# Mutating a minibinder against the archaeal protein GACE_1992

The target was GACE_1992, a UPF0147 protein from Archaea, or possibly one domain of it. Its binding site was a mostly helical surface, with a methionine and a tryptophan toward one end and charged side chains toward the other. All structures and outcomes here were computed, with no affinity measurements behind them.

Target sequence: MNEVLETLDRIIHDDSVPRNVRKTAGEIKEDLLAGGDISLKAASAISILEDLSADPNLPMHVRTMIWNLVSNLERLTVQ

Starting binder: NLSDEELADRQFREELMPLLYQLAEIYGPRLSDKDRKEMEKDRDEIIALTKSGKLSQDELADKFMKWYKKNKKEVRAAQ

Computed backbone of the complex, before any changes:
């Protein structure tokens, strides 16, 4: 969880990251902090991030940031 | 003395390899022995291609995404 939140914060506050990606990261962070079924929320966040990473216009460093985030979220899908 | 592009390429390659190992660690216990061995074989092929320098960032990103999606699908099917 801490690694996920740290990665989300880096994305949210990185002006080199496109605005839609920063907004999406903020929404994911808010959802995770609201509690509930973390495994389900992580799976939902992963699906959103996969679609986002498919944008051919993303800078490659943003895409790798998204992949790192997905990797950390996958740990949370383990029940 | 690396250019900005060469530094970004090196960073991409250095970030991609740990991602492959991290996801394999997460997915491995959830896969059958057969599927886990195939995932690890495919992972090692991507690692070798990354180190060889023969593929572009886009080609490596495509291989990573295909490997990731295939193994994620197999993990969900194995539940």
């Amino acid at each position: 969880m801490n690694e996920v939140l740290e990665t989300l914060d880096r994305i949210i506050h990185d002006d080199s990251v496109p605005r839609n990606v920063r907004k999406t990261a903020g929404e994911i962070k808010e959802d995770l902090l609201a509690g509930g079924d973390i495994s389900l929320k992580a799976a939902s966040a992963i699906s959103i991030l996969e679609d986002l990473s498919a944008d051919p216009n993303l800078p490659m460093h943003v895409r790798t940031m998204i992949w790192n985030l997905v990797s950390n979220l996958e740990r949370l899908t383990v029940q | 003395n690396l250019s900005d592009e060469e530094l970004a390429d090196r960073q991409f390659r250095e970030e991609l390899m740990p991602l492959l190992y991290q996801l394999a660690e997460i997915y491995g216990p959830r896969l059958s022995d057969k599927d886990r061995k195939e995932m690890e074989k495919d992972r090692d092929e991507i690692i070798a291609l990354t180190k060889s320098g023969k593929l572009s960032q886009d080609e490596l990103a495509d291989k990573f995404m295909k490997w990731y999606k295939k193994n994620k699908k197999e993990v969900r099917a194995a539940q």

The binder used helices 1 and 3 to surround target Trp67 with hydrophobic side chains and to reach target Glu50 and Glu74 with polar ones. Each mutant was compared with the baseline, the best design so far, and its mutations were carried forward only where stated.

## K72R

Binder Lys72, in helix 3, formed a salt bridge with target Glu50. In this model, K72R appeared to leave binding no better or worse. Arginine made the same bridge, suggesting that either positive side chain served.

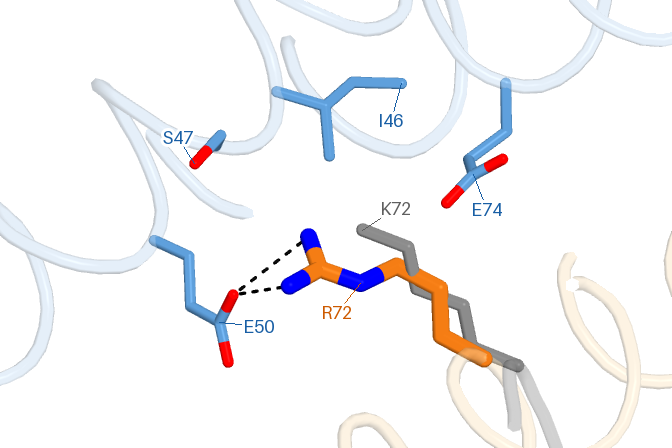
K72R near target Glu50 and Glu74, with the old side chain gray, the new one orange and target residues blue. Only one of the repeated predictions is pictured each time, with dashes for its possible hydrogen bonds; a bond that most other predictions lack is treated as absent in the text.

## Y68R/K72W

Binder Tyr68, a turn from Lys72, hydrogen-bonded to target Glu50 and Glu74 and rested against Glu50 and Val70. The Y68R/K72W mutant was predicted to bind worse.

Arg68 bridged both glutamates, while Trp72 traded the lysine's salt bridge for contact with target Glu74, Thr77 and Val78. Binder Leu16 also lost target Trp67, and binder Ile26 lost target Glu74. Looser packing along helix 1 may have outweighed the gains, though neither mutation could be blamed alone.

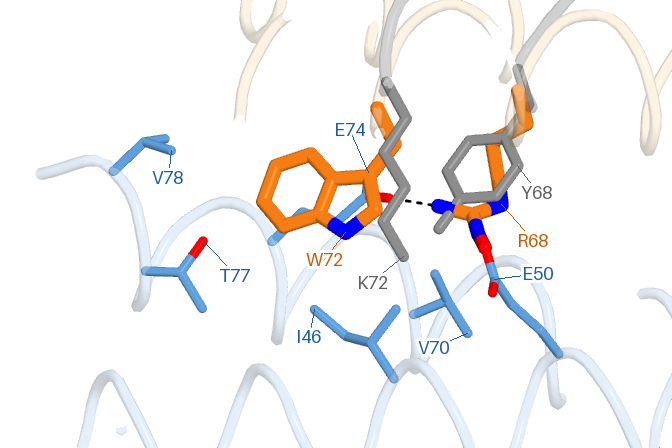
Y68R/K72W with target Glu50, Val70, Glu74, Thr77 and Val78.

## L16I/Q57M

Binder Leu16 in helix 1 touched target Trp67, and binder Gln57 in helix 3 touched target Met60. As far as predicted binding went, L16I/Q57M was neutral. Ile16 made no lasting contact, Met57 stayed against Met60, and binder Lys72 gained a bridge to target Glu74. The losses and gains may have cancelled.

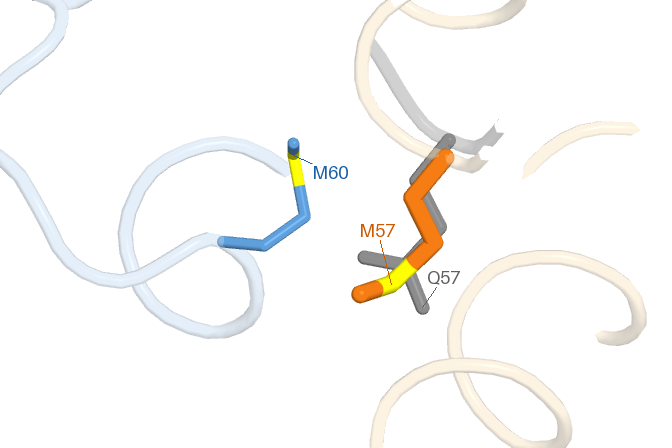
Q57M beside target Met60.

## E15W

Binder Glu15, in helix 1, hydrogen-bonded to target Thr64. The computed verdict on E15W was detrimental. Tryptophan spread over target Thr64, Trp67 and Asn68, but the hydrogen bond disappeared, and binder Leu16 and Leu19 lost touch with Trp67 and Asn68, respectively. The large ring probably displaced useful interactions.

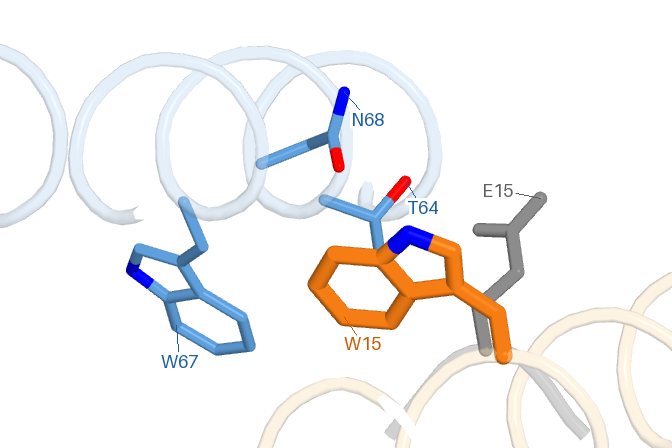
E15W with target Thr64, Trp67 and Asn68.

## R30K/Y68Q

Binder Arg30, in helix 1, lay against target Val78, while binder Tyr68 linked target Glu50 and Glu74. When assessed, R30K/Y68Q was predicted to perform like the baseline. Lys30 grazed target Thr77, and Gln68 kept only a hydrogen bond to Glu50. New contacts from binder Met65 to target Ala54 and from binder Lys72 to target Glu74 may have compensated.

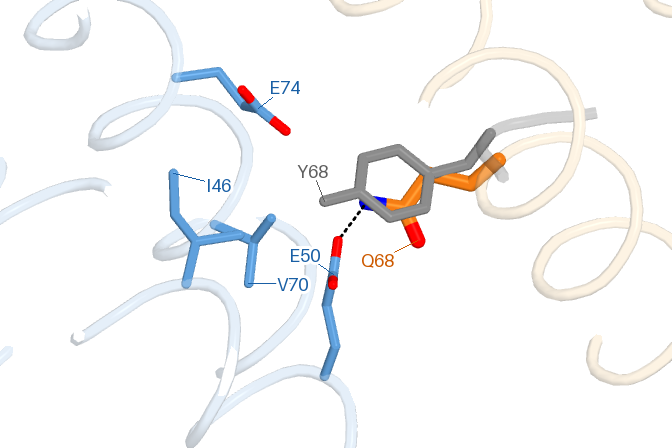
Y68Q with target Glu50, Val70 and Glu74.

## L16Y

Binder Leu16 sat against target Trp67. After L16Y, modelled binding remained comparable. Tyrosine preserved that contact, and binder Lys72 gained a bridge to target Glu74. The position apparently had room for a ring without profiting from one.

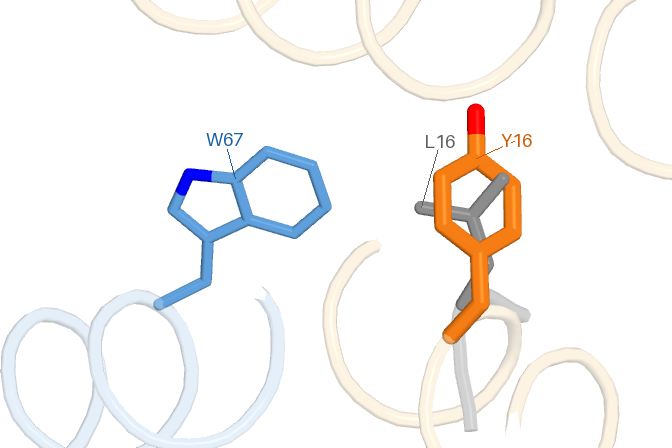
L16Y beside target Trp67.

## I26D/F64N

Binder Ile26 in helix 1 leaned on target Glu74 and Arg75, and binder Phe64 in helix 3 met target Trp67. In this model, I26D/F64N appeared to make binding far worse.

Asp26 formed a salt bridge with target Arg75 and a hydrogen bond with Ser71. Asn64 hydrogen-bonded to target Thr64 and still touched Trp67. However, the binder shifted, pulling its Phe12 off target Met60 and Thr64 and breaking its Glu15 hydrogen bond. The new polar contacts were apparently poor substitutes for hydrophobic bulk, although each mutation's share was unresolved.

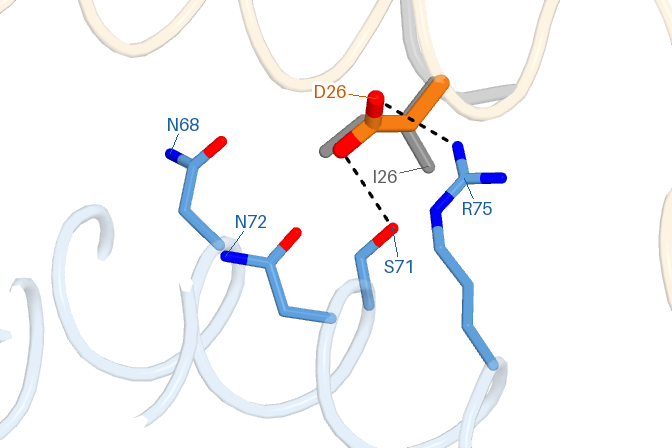
I26D near target Ser71 and Arg75, with the old binder laid onto the new pose.

## L19F

Binder Leu19, in helix 1, nestled against target Trp67 and Asn68. The L19F mutant was predicted to bind far worse. Phenylalanine kept both partners and added target Thr64, so the contacts did not explain the drop. A rigid ring may have fitted less comfortably than leucine.

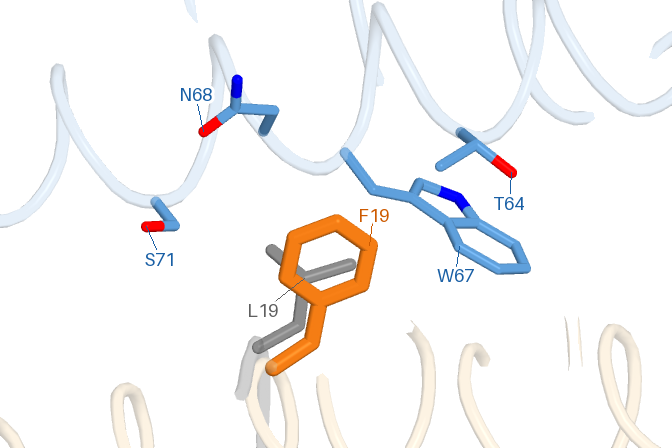
L19F with target Thr64, Trp67, Asn68 and Ser71.

## N1S

Asn1, in the binder's opening loop, had no stable contact with the target. For predicted binding, N1S was beneficial. Serine made no stable contact either, leaving the gain unexplained. N1S was carried into the baseline.

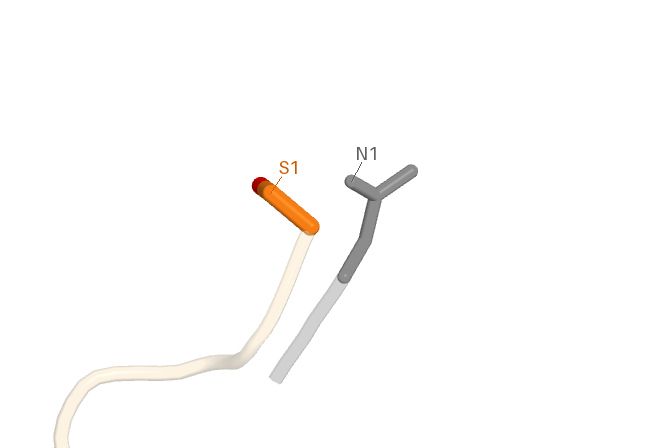
N1S, with no target residue close enough to be drawn.

## Y68D

In this baseline, binder Tyr68 hydrogen-bonded to target Glu50 and touched Val70. The computed verdict on Y68D was inconsequential. Aspartate put a negative charge near Glu50, and binder Leu16 and Tyr27 lost their target contacts, while binder Met65 gained target Ala54. Such tolerance suggested that the tyrosine contributed less than its contacts implied.

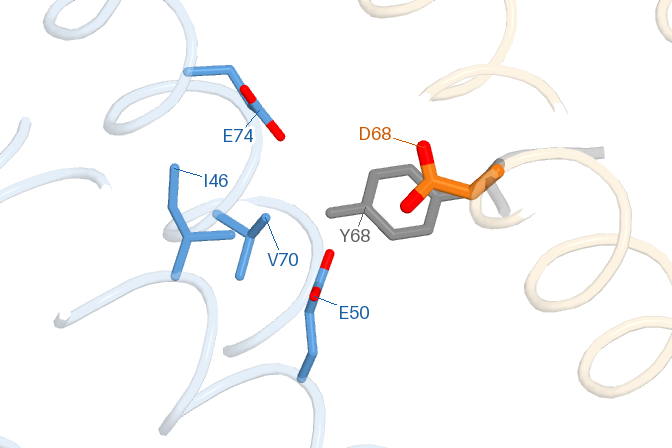
Y68D with target Glu50, Val70 and Glu74.

## F12V/L19Y

Binder Phe12, in helix 1, covered target Met60, Thr64 and Trp67, and binder Leu19 met target Trp67 and Asn68. F12V/L19Y was predicted to underperform the baseline by a wide margin. The binder could not be placed reliably, so no new contacts could be read. A ring at position 19 had already been costly, but shrinking Phe12 may also have hurt.

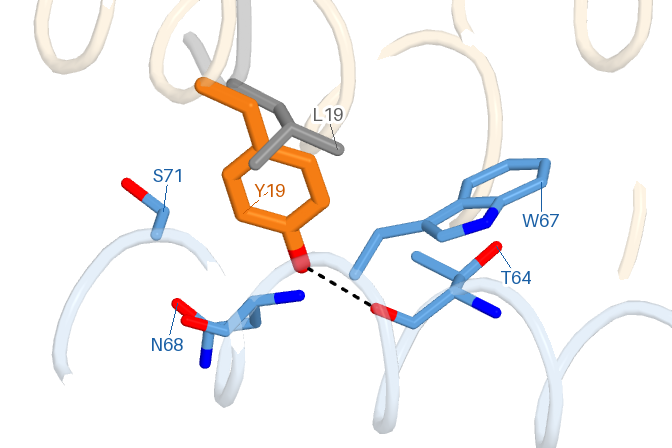
L19Y with target Thr64, Trp67, Asn68 and Ser71.

## E15Y

Binder Glu15 still held its hydrogen bond to target Thr64. After E15Y, modelled binding deteriorated sharply. Tyrosine merely rested on Thr64, and binder Leu16 and Leu19 lost the same contacts as with E15W. Both rings seemed to sacrifice a polar interaction while disturbing their neighbours.

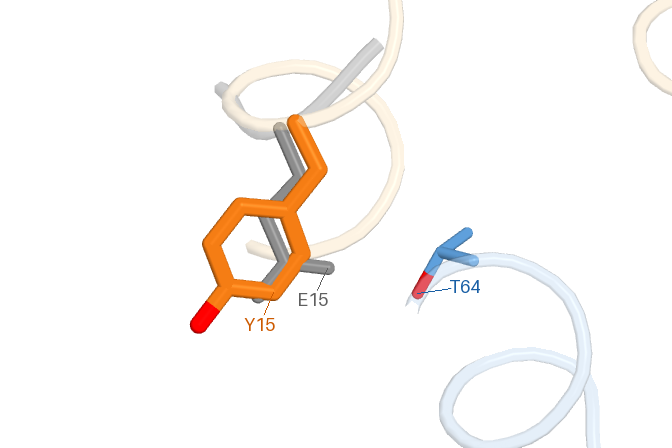
E15Y beside target Thr64.

## I26Y

Binder Ile26 lay across target Glu74 and Arg75. In this model, I26Y appeared to leave the binder far worse at binding. Tyrosine retained only Arg75. Charged side chains have nonpolar stems, and compact isoleucine probably fitted against these better than a long ring did.

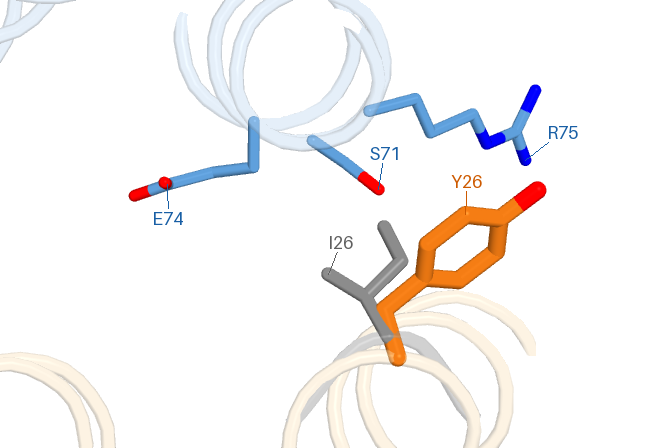
I26Y with target Ser71, Glu74 and Arg75.

## L16V/D33E

Binder Leu16 touched target Trp67, whereas Asp33, in binder helix 2, had no regular target partner. The L16V/D33E mutant was predicted to bind worse. Val16 only brushed Trp67, and Glu33 found no partner. Shorter reach might have mattered, but L16I/Q57M had lost that contact without penalty, so the cause stayed uncertain.

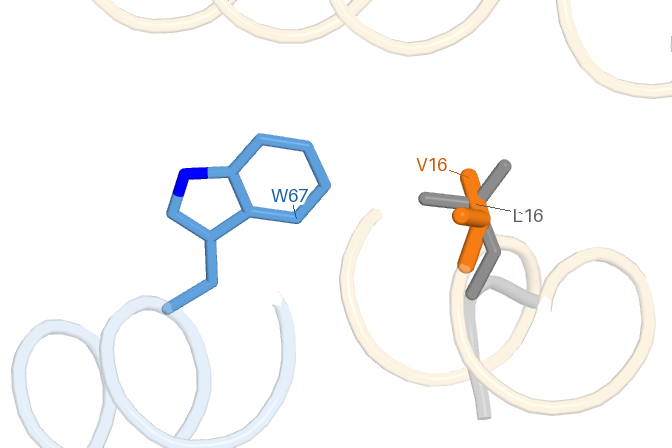
L16V beside target Trp67.

## Y27L

Binder Tyr27, in helix 1, pressed against target Glu74 and hydrogen-bonded to it. As far as predicted binding went, Y27L was beneficial.

Leucine scarcely reached Glu74, but binder Arg30 now formed a salt bridge with that glutamate and a hydrogen bond to its backbone. Binder Lys72 also settled against it, giving up its bridge to target Glu50. Removing the ring plausibly opened Glu74 to a positively charged partner. Y27L joined N1S in the baseline.

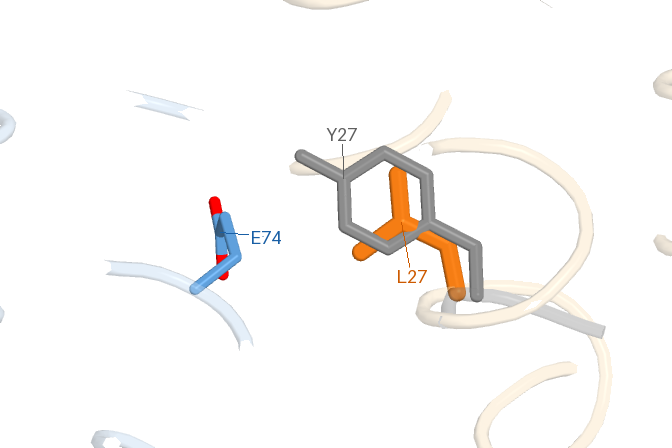
Y27L beside target Glu74.

## Q22T/L27R

Binder Gln22, in helix 1, hydrogen-bonded to target Ser71, while binder Leu27 skimmed target Glu74. The computed verdict on Q22T/L27R was strongly detrimental.

The shorter Thr22 lost the hydrogen bond. Arg27 bridged to Glu74, but binder Arg30 lost its bonds there and binder Lys72 returned to target Glu50. The missing hydrogen bond, competition for Glu74, or both could have been responsible.

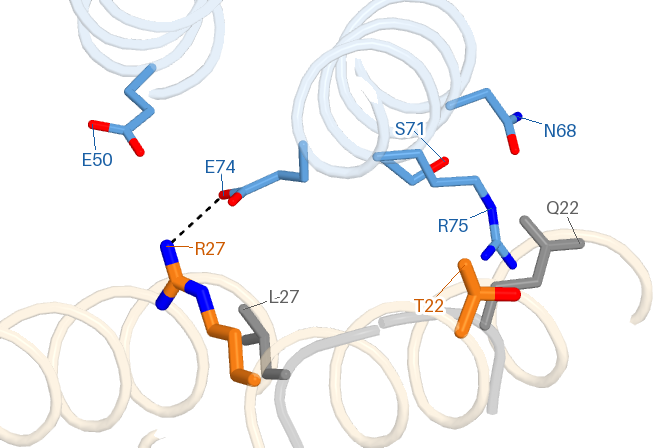
Q22T/L27R with target Glu50, Ser71, Glu74 and Arg75.

## Y21R

Binder Tyr21, in helix 1, made no persistent target contact. Y21R was predicted to perform like the baseline. Arginine also stayed out of the interface, which probably explained the indifference.

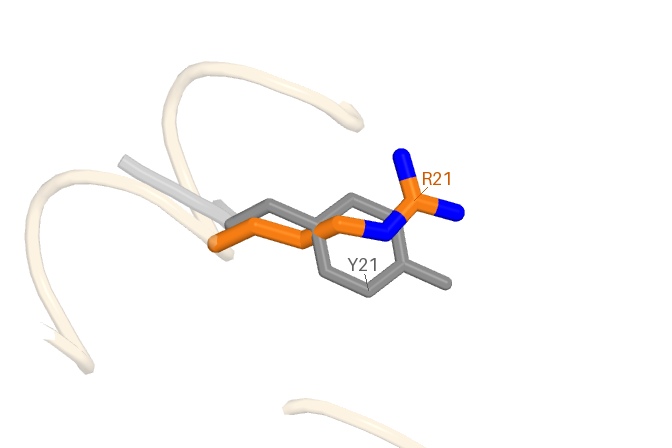
Y21R, with no target residue near enough to show.

## P18G/N71T

Neither Pro18 in binder helix 1 nor Asn71 in helix 3 engaged the target consistently. After P18G/N71T, modelled binding improved.

The new residues did not engage it either, but binder Leu23 gained target Glu74 and binder Gln57 left target Met60. Proline lacks the backbone hydrogen that helps hold a helix together, so its removal may have let helix 1 settle differently. Neither mutation was tested alone, and both were carried forward.

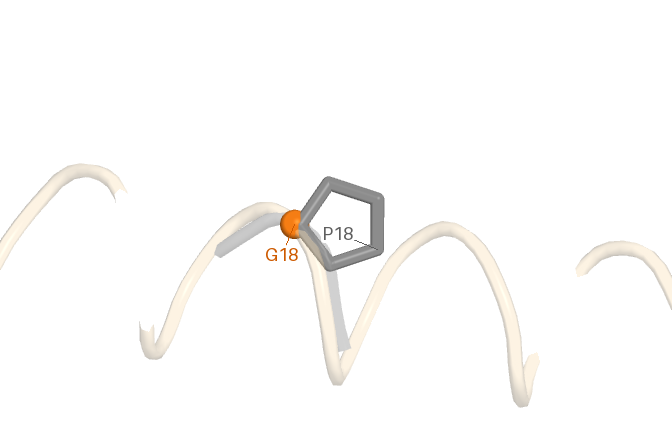
P18G, with no target residue within drawing range.

## L23T/Q79R

Binder Leu23, in helix 1, rested on target Ser71 and Glu74, and the binder's terminal Gln79 grazed the target's own Gln79. In this model, L23T/Q79R appeared to weaken binding. Thr23 hardly reached Ser71, and Arg79 only brushed target Val78 and Gln79. Lost leucine packing was a plausible cause, despite a new hydrogen bond from binder Gln22 to target Asn72, but the mutations were not separated.

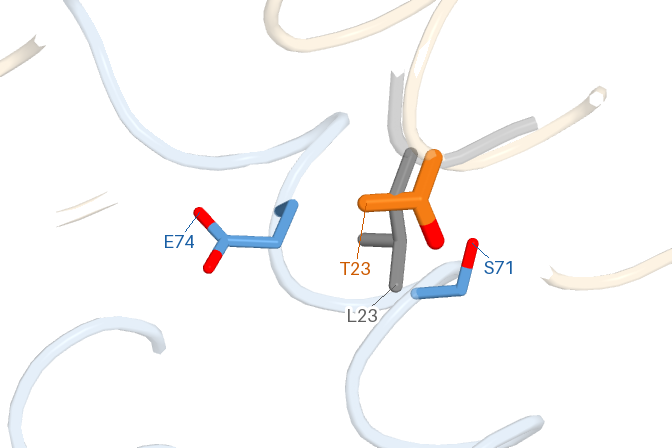
L23T with target Ser71 and Glu74.

## The best design

N1S/P18G/Y27L/N71T ranked highest, far above the start in predicted binding, and its interface was modelled with confidence.

Final binder: SLSDEELADRQFREELMGLLYQLAEILGPRLSDKDRKEMEKDRDEIIALTKSGKLSQDELADKFMKWYKKTKKEVRAAQ

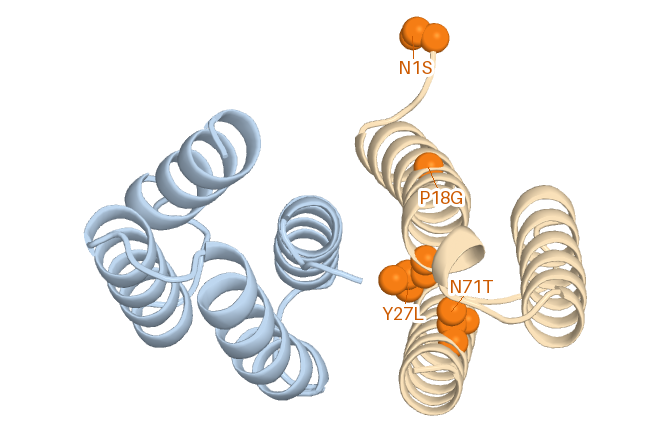
The final complex, with the target pale blue, the binder pale orange and the side chains that differ from the start as orange spheres.

## What this target wants from a binder

The predictions favored a hydrophobic patch over target Met60 and Trp67, formed by binder Phe12, Leu16, Leu19, Ala61, Phe64 and Met65. The clearest preferences lay on binder helix 1: glutamate at 15 to hydrogen-bond with target Thr64, leucine at 19 against target Trp67 and Asn68, and isoleucine at 26 against target Glu74 and Arg75. Paired mutations gave less direct support for keeping binder Phe12, Leu23 and Phe64 large and nonpolar, and Gln22 long enough to bond with target Ser71.

At the charged end, the predictions favored leucine at binder position 27, with Arg30 and Lys72 pairing with target Glu74. Binder position 68 tolerated glutamine or aspartate, and Ser1 and the Gly18/Thr71 pair were favored despite lying outside the interface.

The predictions argued against aromatic rings at binder positions 15, 19 and 26, and against making positions 26 and 64 polar together, even where the replacements added contacts.